The target is the peroxide stress protein YaaA from Pseudomonadota, or possibly one domain of it: MKKRIALVSCVKSKRQHAVAAAEMYTSPLFAGMRRYAERHTDAWYILSAEFGLLRPDTVISPYERTLNTMLKHERAIWAERVKQQLNDVLSAEASVVVLAGKRYRESLIPFLESKQLSVEVPMHGLSFGRQLRWLKEH

The starting binder is a 76-residue minibinder: DEEEEDEDSQELMALWFMLIIKAAQKYSSLEGQKKFIEEEGGIILSGVFSDKKAKTMVKDLKEEVEYLAAAAAAAQ

Here is the predicted structure of the unmutated complex.
Amino acid sequence: MKKRIALVSCVKSKRQHAVAAAEMYTSPLFAGMRRYAERHTDAWYILSAEFGLLRPDTVISPYERTLNTMLKHERAIWAERVKQQLNDVLSAEASVVVLAGKRYRESLIPFLESKQLSVEVPMHGLSFGRQLRWLKEH
Amino acid sequence: DEEEEDEDSQELMALWFMLIIKAAQKYSSLEGQKKFIEEEGGIILSGVFSDKKAKTMVKDLKEEVEYLAAAAAAAQ
């Protein structure tokens, strides 16, 4: 049986103190993505601009970094870090659901496909409002 | 792809919920809420975002108001 894994991007809105990564991010968008991952996948991980790949139960402090303001070479460094971390957690037959914006996912999709893993991006191309509706309906 | 929104857009998220709430506070009818979104919402959004993004948000907000009205009717 293939293990189904979700990758969930962080969001800018955060708590002001150290908590488990799953509890750090306070937007309705993140809450919806977390709910989807917990209902529909066997395990999920957070794509953190500061820490790379995070387990949801890892305690972290709040931070201000975001991929959306990084230079291209900085995003490339981040992506290589995450790819190395993914090698530690992905099985050879995993299927991956990506719940992350373009800048968080753009270099990861080719990597996952090069490992011959099944990859889906359910909210690809959706405007913000349509992302929220998709999450409500699934 | 150009309409895909990133997860760091706090302005977009705040305006989205504010406009939904204001429409419901000011108008009880679906048509009134949609008119508010089209007219007053459009002006507010064009002050913050590009015209293209503001038009996309107006369209999506009108659809959301319709969705919420349908959900409220089904719950009765």

The site on the target includes a helical stretch from Phe128 to Glu137 and the loop before it, His124 to Ser127. It also takes in Val11, Lys12, Pro28, Leu29, Asn68 and a basic patch formed by Lys102, Arg103 and Arg105. All structures and binding effects described here are model predictions, not experimental findings.

Each candidate carries substitutions in the binder and is compared with the running best. At first this is the starting design, which has no reliably predicted position on the target.

Engineered into the running best, Glu5 to Arg, Glu7 to Leu, Thr56 to Ser and Asp60 to Glu are predicted to loosen binding. The first two remove negative charge from the N-terminal loop, while the others are conservative changes in helix 3. Neither design docks convincingly, so contacts cannot explain the decline.

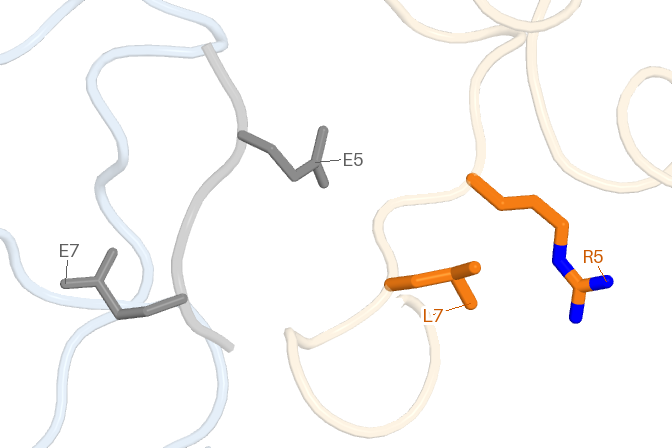
Glu5 to Arg and Glu7 to Leu, with the old binder overlaid on the new pose, show old side chains in gray and new in orange; target residues, blue in these close-ups, are too distant to draw here. Only one of the repeated predictions is pictured each time, with dashes for its possible hydrogen bonds; the text goes by what most predictions agree on, which may be fewer bonds.

When Glu7 to Asp and Thr56 to Lys are introduced, predicted binding is weakened. The loop acid becomes shorter and helix 3 gains a positive charge, but the binder's placement remains uncertain and neither change can be singled out.

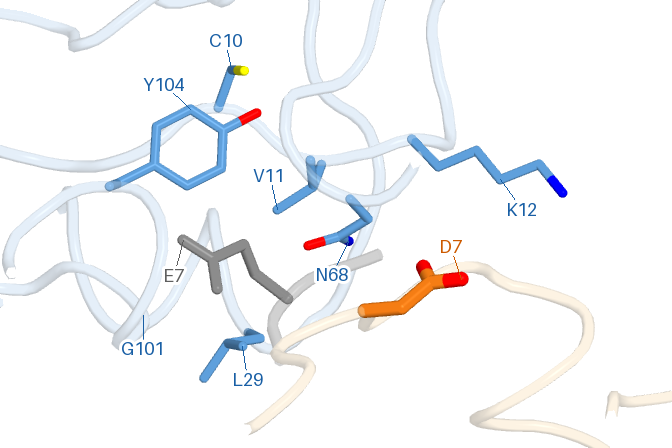
Glu7 to Asp is shown with target Val11, Lys12, Asn68 and Gly101.

The thing to know about Glu7 to Ile with Glu64 to Ile is that the pair weakens the computed interaction. Branched hydrocarbons replace acids in the loop and helix 3, without producing a dependable interface.

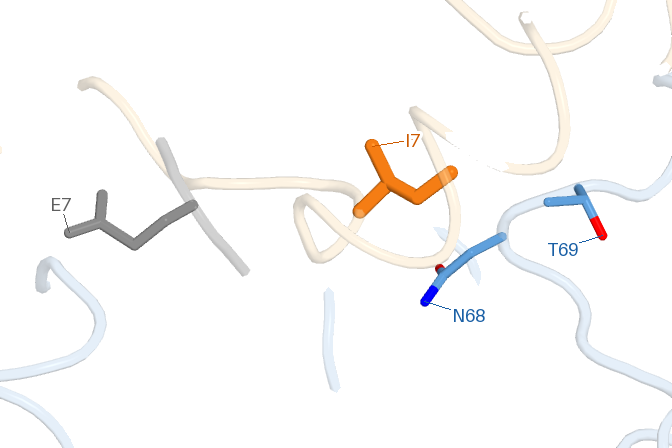
Glu7 to Ile, with the old binder overlaid on the new pose, is shown with target Asn68 and Thr69.

Built into the running best, Glu3 to His and Phe17 to His are expected to loosen binding. The loop loses a charge and a hydrophobic ring in helix 1 becomes polar, though there are no trustworthy contacts to interpret.

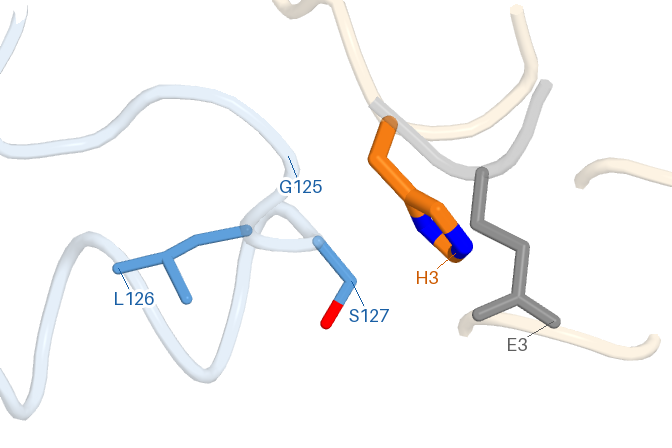
Glu3 to His is shown with target Gly125, Leu126 and Ser127.

When Glu7 to Val and Asp60 to Leu are introduced, modelled binding is weakened. Once more, nonpolar side chains replace acids in the loop and helix 3, and the binder finds no definite position.

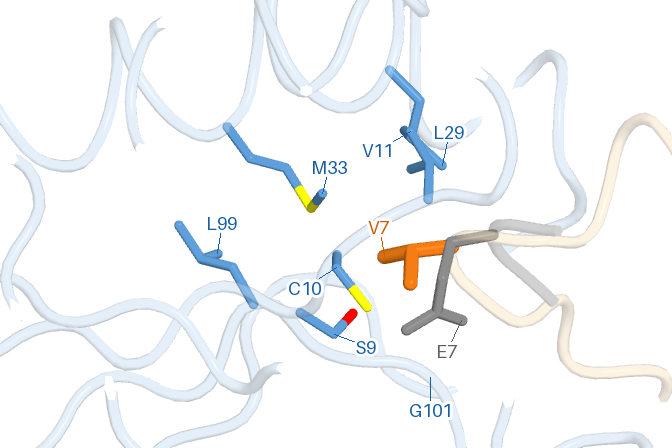
Glu7 to Val is shown with target Val11, Leu29 and Gly101.

The point about Asp1 to Glu with Trp16 to Phe is that the pair leaves the predicted interaction essentially alone. The terminal residue stays acidic, the helix 1 residue stays aromatic, and docking stays unresolved. The starting design remains the running best.

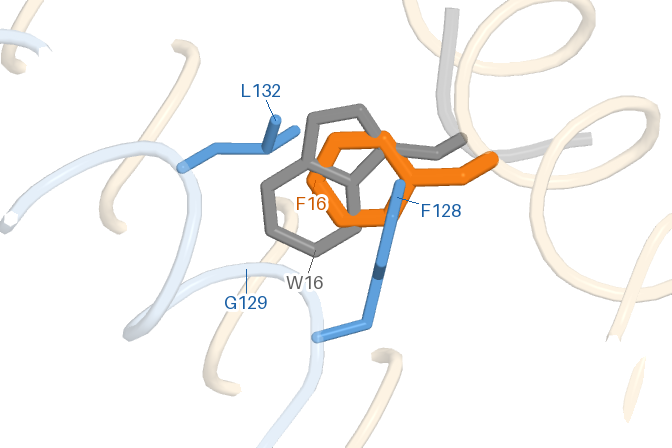
Trp16 to Phe is shown with target Phe128, Gly129 and Leu132.

Engineered into the running best, Gln10 to Glu and Glu64 to Tyr are predicted to tighten binding greatly. A defined complex now appears. Glu10, in helix 1, lies against target Lys12 and hydrogen bonds to its backbone, while Tyr64, in helix 3, rests on target Gly129 and Leu132. Glycine has no side chain, so it plausibly lets a flat ring approach the target helix closely. The credit cannot be divided, and both substitutions are carried forward.

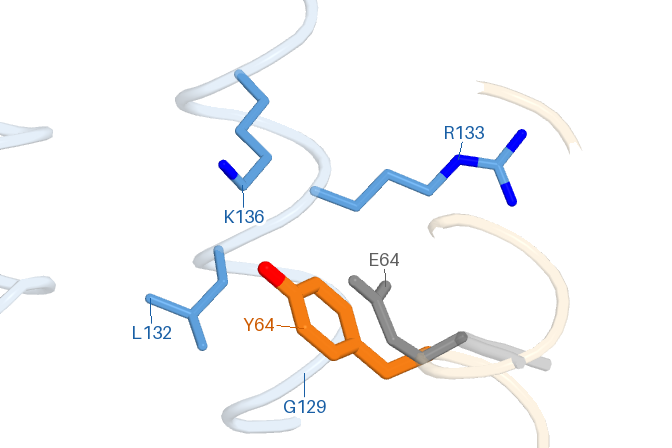
Glu64 to Tyr is shown with target Gly129, Leu132, Arg133 and Lys136.

When Glu5 to Lys, Phe17 to Tyr and Leu68 to Phe are introduced, predicted binding is sharply weakened. Beforehand, Phe17 sits against target Pro28, Phe128 and Leu132, while Glu5 and Leu68 only graze target Lys102 and Lys136, respectively. Afterward, the defined complex is gone. A hydroxyl in a hydrophobic patch, a positive charge near a lysine or extra bulk in helix 3 could each be responsible.

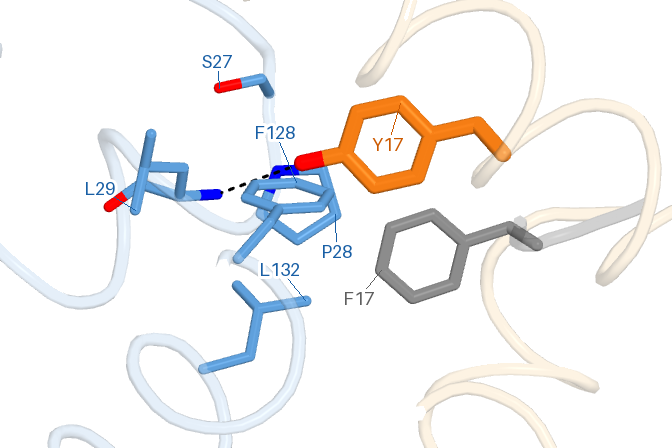
Phe17 to Tyr is shown with target Pro28, Phe128 and Leu132.

The thing to know about Glu3 to His, Tyr67 to Phe and Ala71 to Glu is that together they strengthen the computed interaction. In helix 3, Ala71 has no persistent partner, whereas Glu71 forms a salt bridge with target Lys136. Phe67 keeps the tyrosine's packing against target Arg133, Lys136 and Glu137, suggesting that the hydroxyl is dispensable. His3 gives up a glancing contact with target Arg103. The salt bridge is a likely, though untested, source of the gain, and all three are kept.

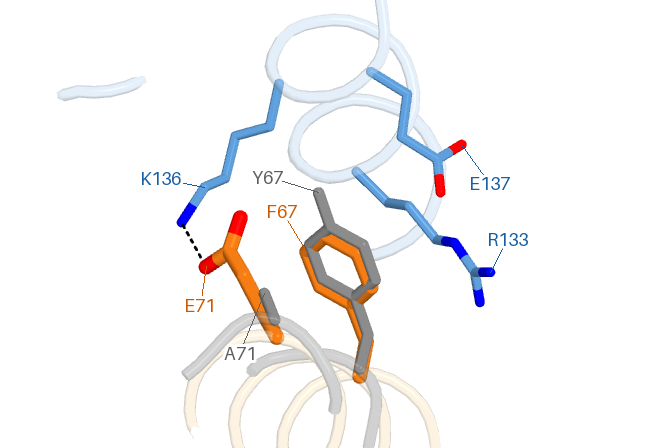
Tyr67 to Phe and Ala71 to Glu are shown with target Arg133, Lys136 and Glu137.

Built into the running best, Trp16 to Phe and Phe17 to Met are expected to tighten binding. Phe16 still covers target Phe128 and Gly129, and Met17 still meets target Pro28. However, both lose touch with target Leu132, and position 17 also with Phe128, so the contacts do not explain the improvement. A smaller ring beside a flexible chain may simply fit more easily. This candidate becomes the running best.

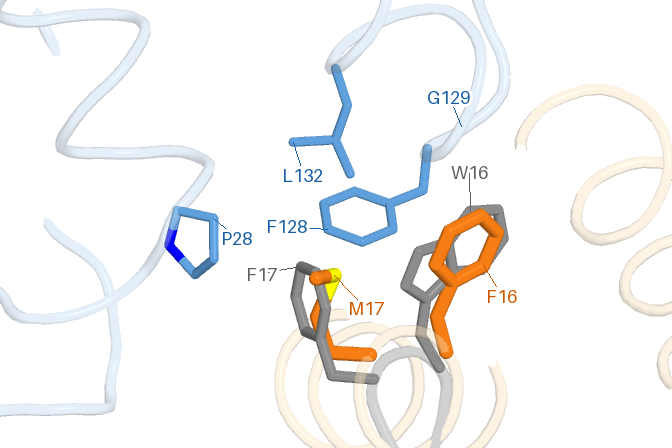
Trp16 to Phe and Phe17 to Met are shown with target Pro28, Phe128, Gly129 and Leu132.

When Glu7 to Pro, Glu10 to Leu and Phe16 to Met are introduced, modelled binding is severely weakened. Glu7's light touch on target Asn68, Glu10's packing on target Lys12 and Phe16's on target Phe128 and Gly129 give way to an uncertain placement. Proline restricts the loop, leucine cannot complement a positive charge and methionine lacks a flat face, so several causes are possible.

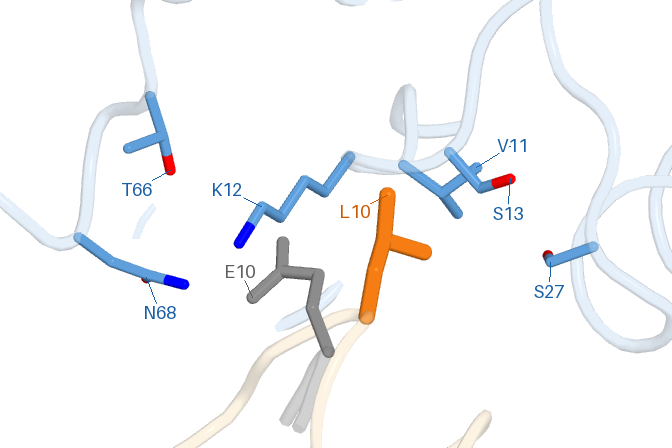
Glu10 to Leu, overlaid on the earlier design's pose, is shown with target Val11, Lys12 and Asn68.

The point about Glu5 to Lys with Asp60 to Ala is that the pair greatly weakens the predicted interaction. In the running best, Glu5 forms a salt bridge with target Lys102. Asp60 hydrogen bonds to target Ser127 and the backbone of Phe128 and Gly129, at the start of the target helix, where exposed amide groups typically welcome a carboxylate. Neither replacement can play these roles, and the binder no longer docks reliably.

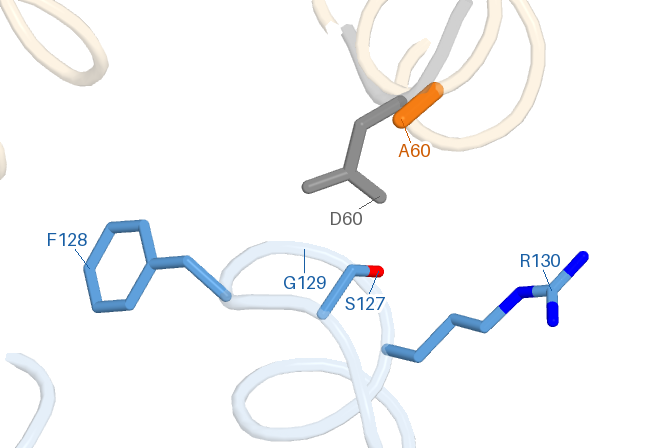
Asp60 to Ala, overlaid on the earlier design's pose, is shown with target Ser127, Phe128, Gly129 and Arg130.

Engineered into the running best, Glu5 to Lys and Phe16 to Tyr are predicted to loosen binding markedly. Here the complex stays defined, but the salt bridge to target Lys102 disappears, and Tyr16 keeps target Phe128 while losing Gly129. Binder Asp60 also loses its hydrogen bond to the Phe128 backbone, and new packing of binder Leu68 on target Lys136 does not compensate. Every candidate with Lys5 fares much worse, consistent with charge repulsion, although that substitution never appears alone.

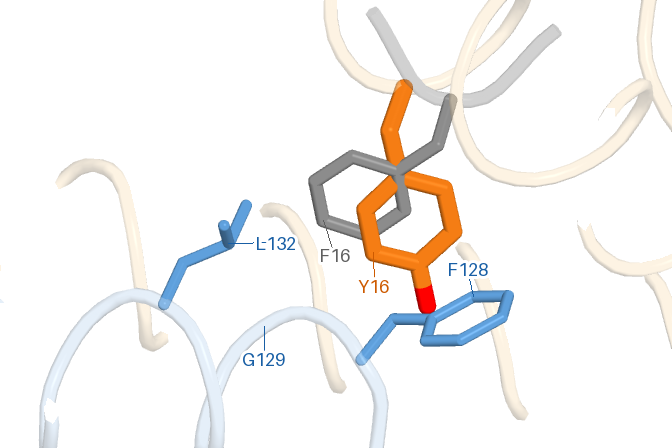
Phe16 to Tyr is shown with target Phe128, Gly129 and Leu132.

When Glu10 to Arg and Glu63 to Met are introduced, computed binding is greatly weakened. Glu10 had lain against target Lys12, and Glu63, in helix 3, had formed a salt bridge with target Arg130. Reversing one charge and removing the other probably spoils the match to this basic surface, and no dependable pose remains.

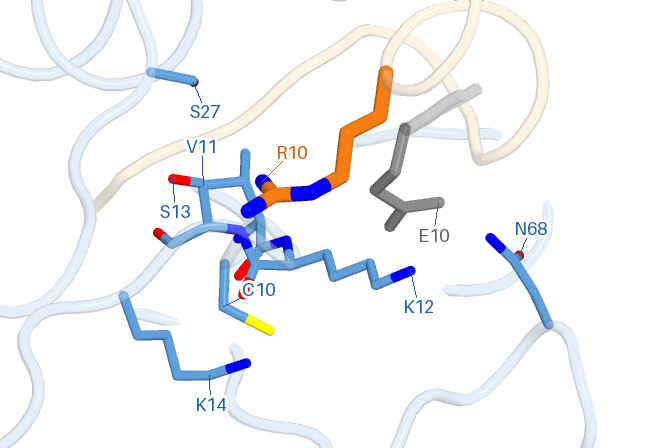
Glu10 to Arg, overlaid on the earlier design's pose, is shown with target Lys12, Lys14 and Asn68.

The thing to know about His3 to Glu, Tyr64 to Glu, Phe67 to Lys and Glu71 to Ala is that together they sharply weaken the predicted interaction. In the running best, His3 rests on target Ser127, the two rings cover the target helix between Gly129 and Glu137, and Glu71 pairs with target Lys136. The candidate has no settled position, plausibly because helix 3 loses both its aromatic surface and that salt bridge.

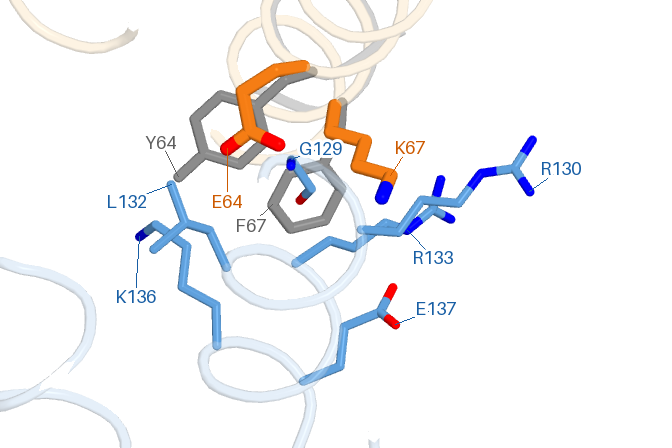
Tyr64 to Glu and Phe67 to Lys, overlaid on the earlier design's pose, are shown with target Gly129, Leu132, Arg133 and Lys136.

Built into the running best, Glu7 to Asp, Ser9 to Asn, Met13 to Gln and Glu31 to Ser are expected to tighten binding. Where Glu7 only brushes target Asn68, Asp7 nestles against target Gly101, forms a salt bridge with Arg105, and hydrogen bonds to Gln131 and the Lys102 backbone. Its binder neighbors engage too, Asp6 with target Phe128 and Asp8 with target Asn68. Gln13 retains target Phe128 but loses Leu29, while positions 9 and 31 make no lasting contact before or after. The shorter acid may seat the loop better, though the earlier decline with Asp7 and Lys56 suggests that any benefit depends on context. All four substitutions are kept.

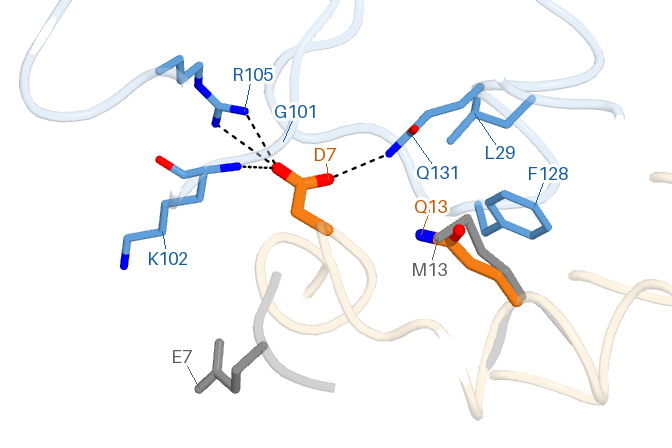
Glu7 to Asp and Met13 to Gln, with the old binder overlaid on the new pose, are shown with target Gly101, Lys102, Arg105, Phe128 and Gln131.

This candidate is the best overall, with a confidently modelled interface and far better predicted binding than the start: DEHEEDDDNEELQALFMMLIIKAAQKYSSLSGQKKFIEEEGGIILSGVFSDKKAKTMVKDLKEYVEFLAAEAAAAQ

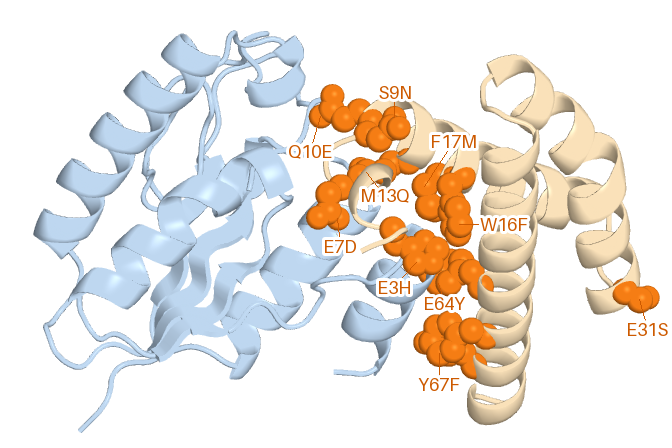
The final complex shows the target in pale blue and the binder in pale orange, with side chains that differ from the start as orange spheres.

For this target, the predictions favor a hydrophobic center flanked by acids. At the center, binder Phe16 and Met17 cover the patch formed by target Pro28, Phe128, Gly129 and Leu132, while aromatic rings at binder positions 64 and 67 lie along the target helix. On helix 3, Asp60 meets the start of that helix, Glu63 pairs with target Arg130, and Glu71 with target Lys136. At the binder's N-terminal end, Glu10 meets target Lys12, and an acidic loop engages the basic patch: Asp7 with Arg105, Asp8 with Arg103, and Glu4, rather than Glu5 in the final model, with Lys102.

The predictions disfavor positive charge at binder positions 5 and 10, loss of the acids at 10, 60 and 63, tyrosine at 16 or 17, and charged replacements for the rings at 64 and 67. Because every candidate changes several residues at once, these preferences are inferences from combinations.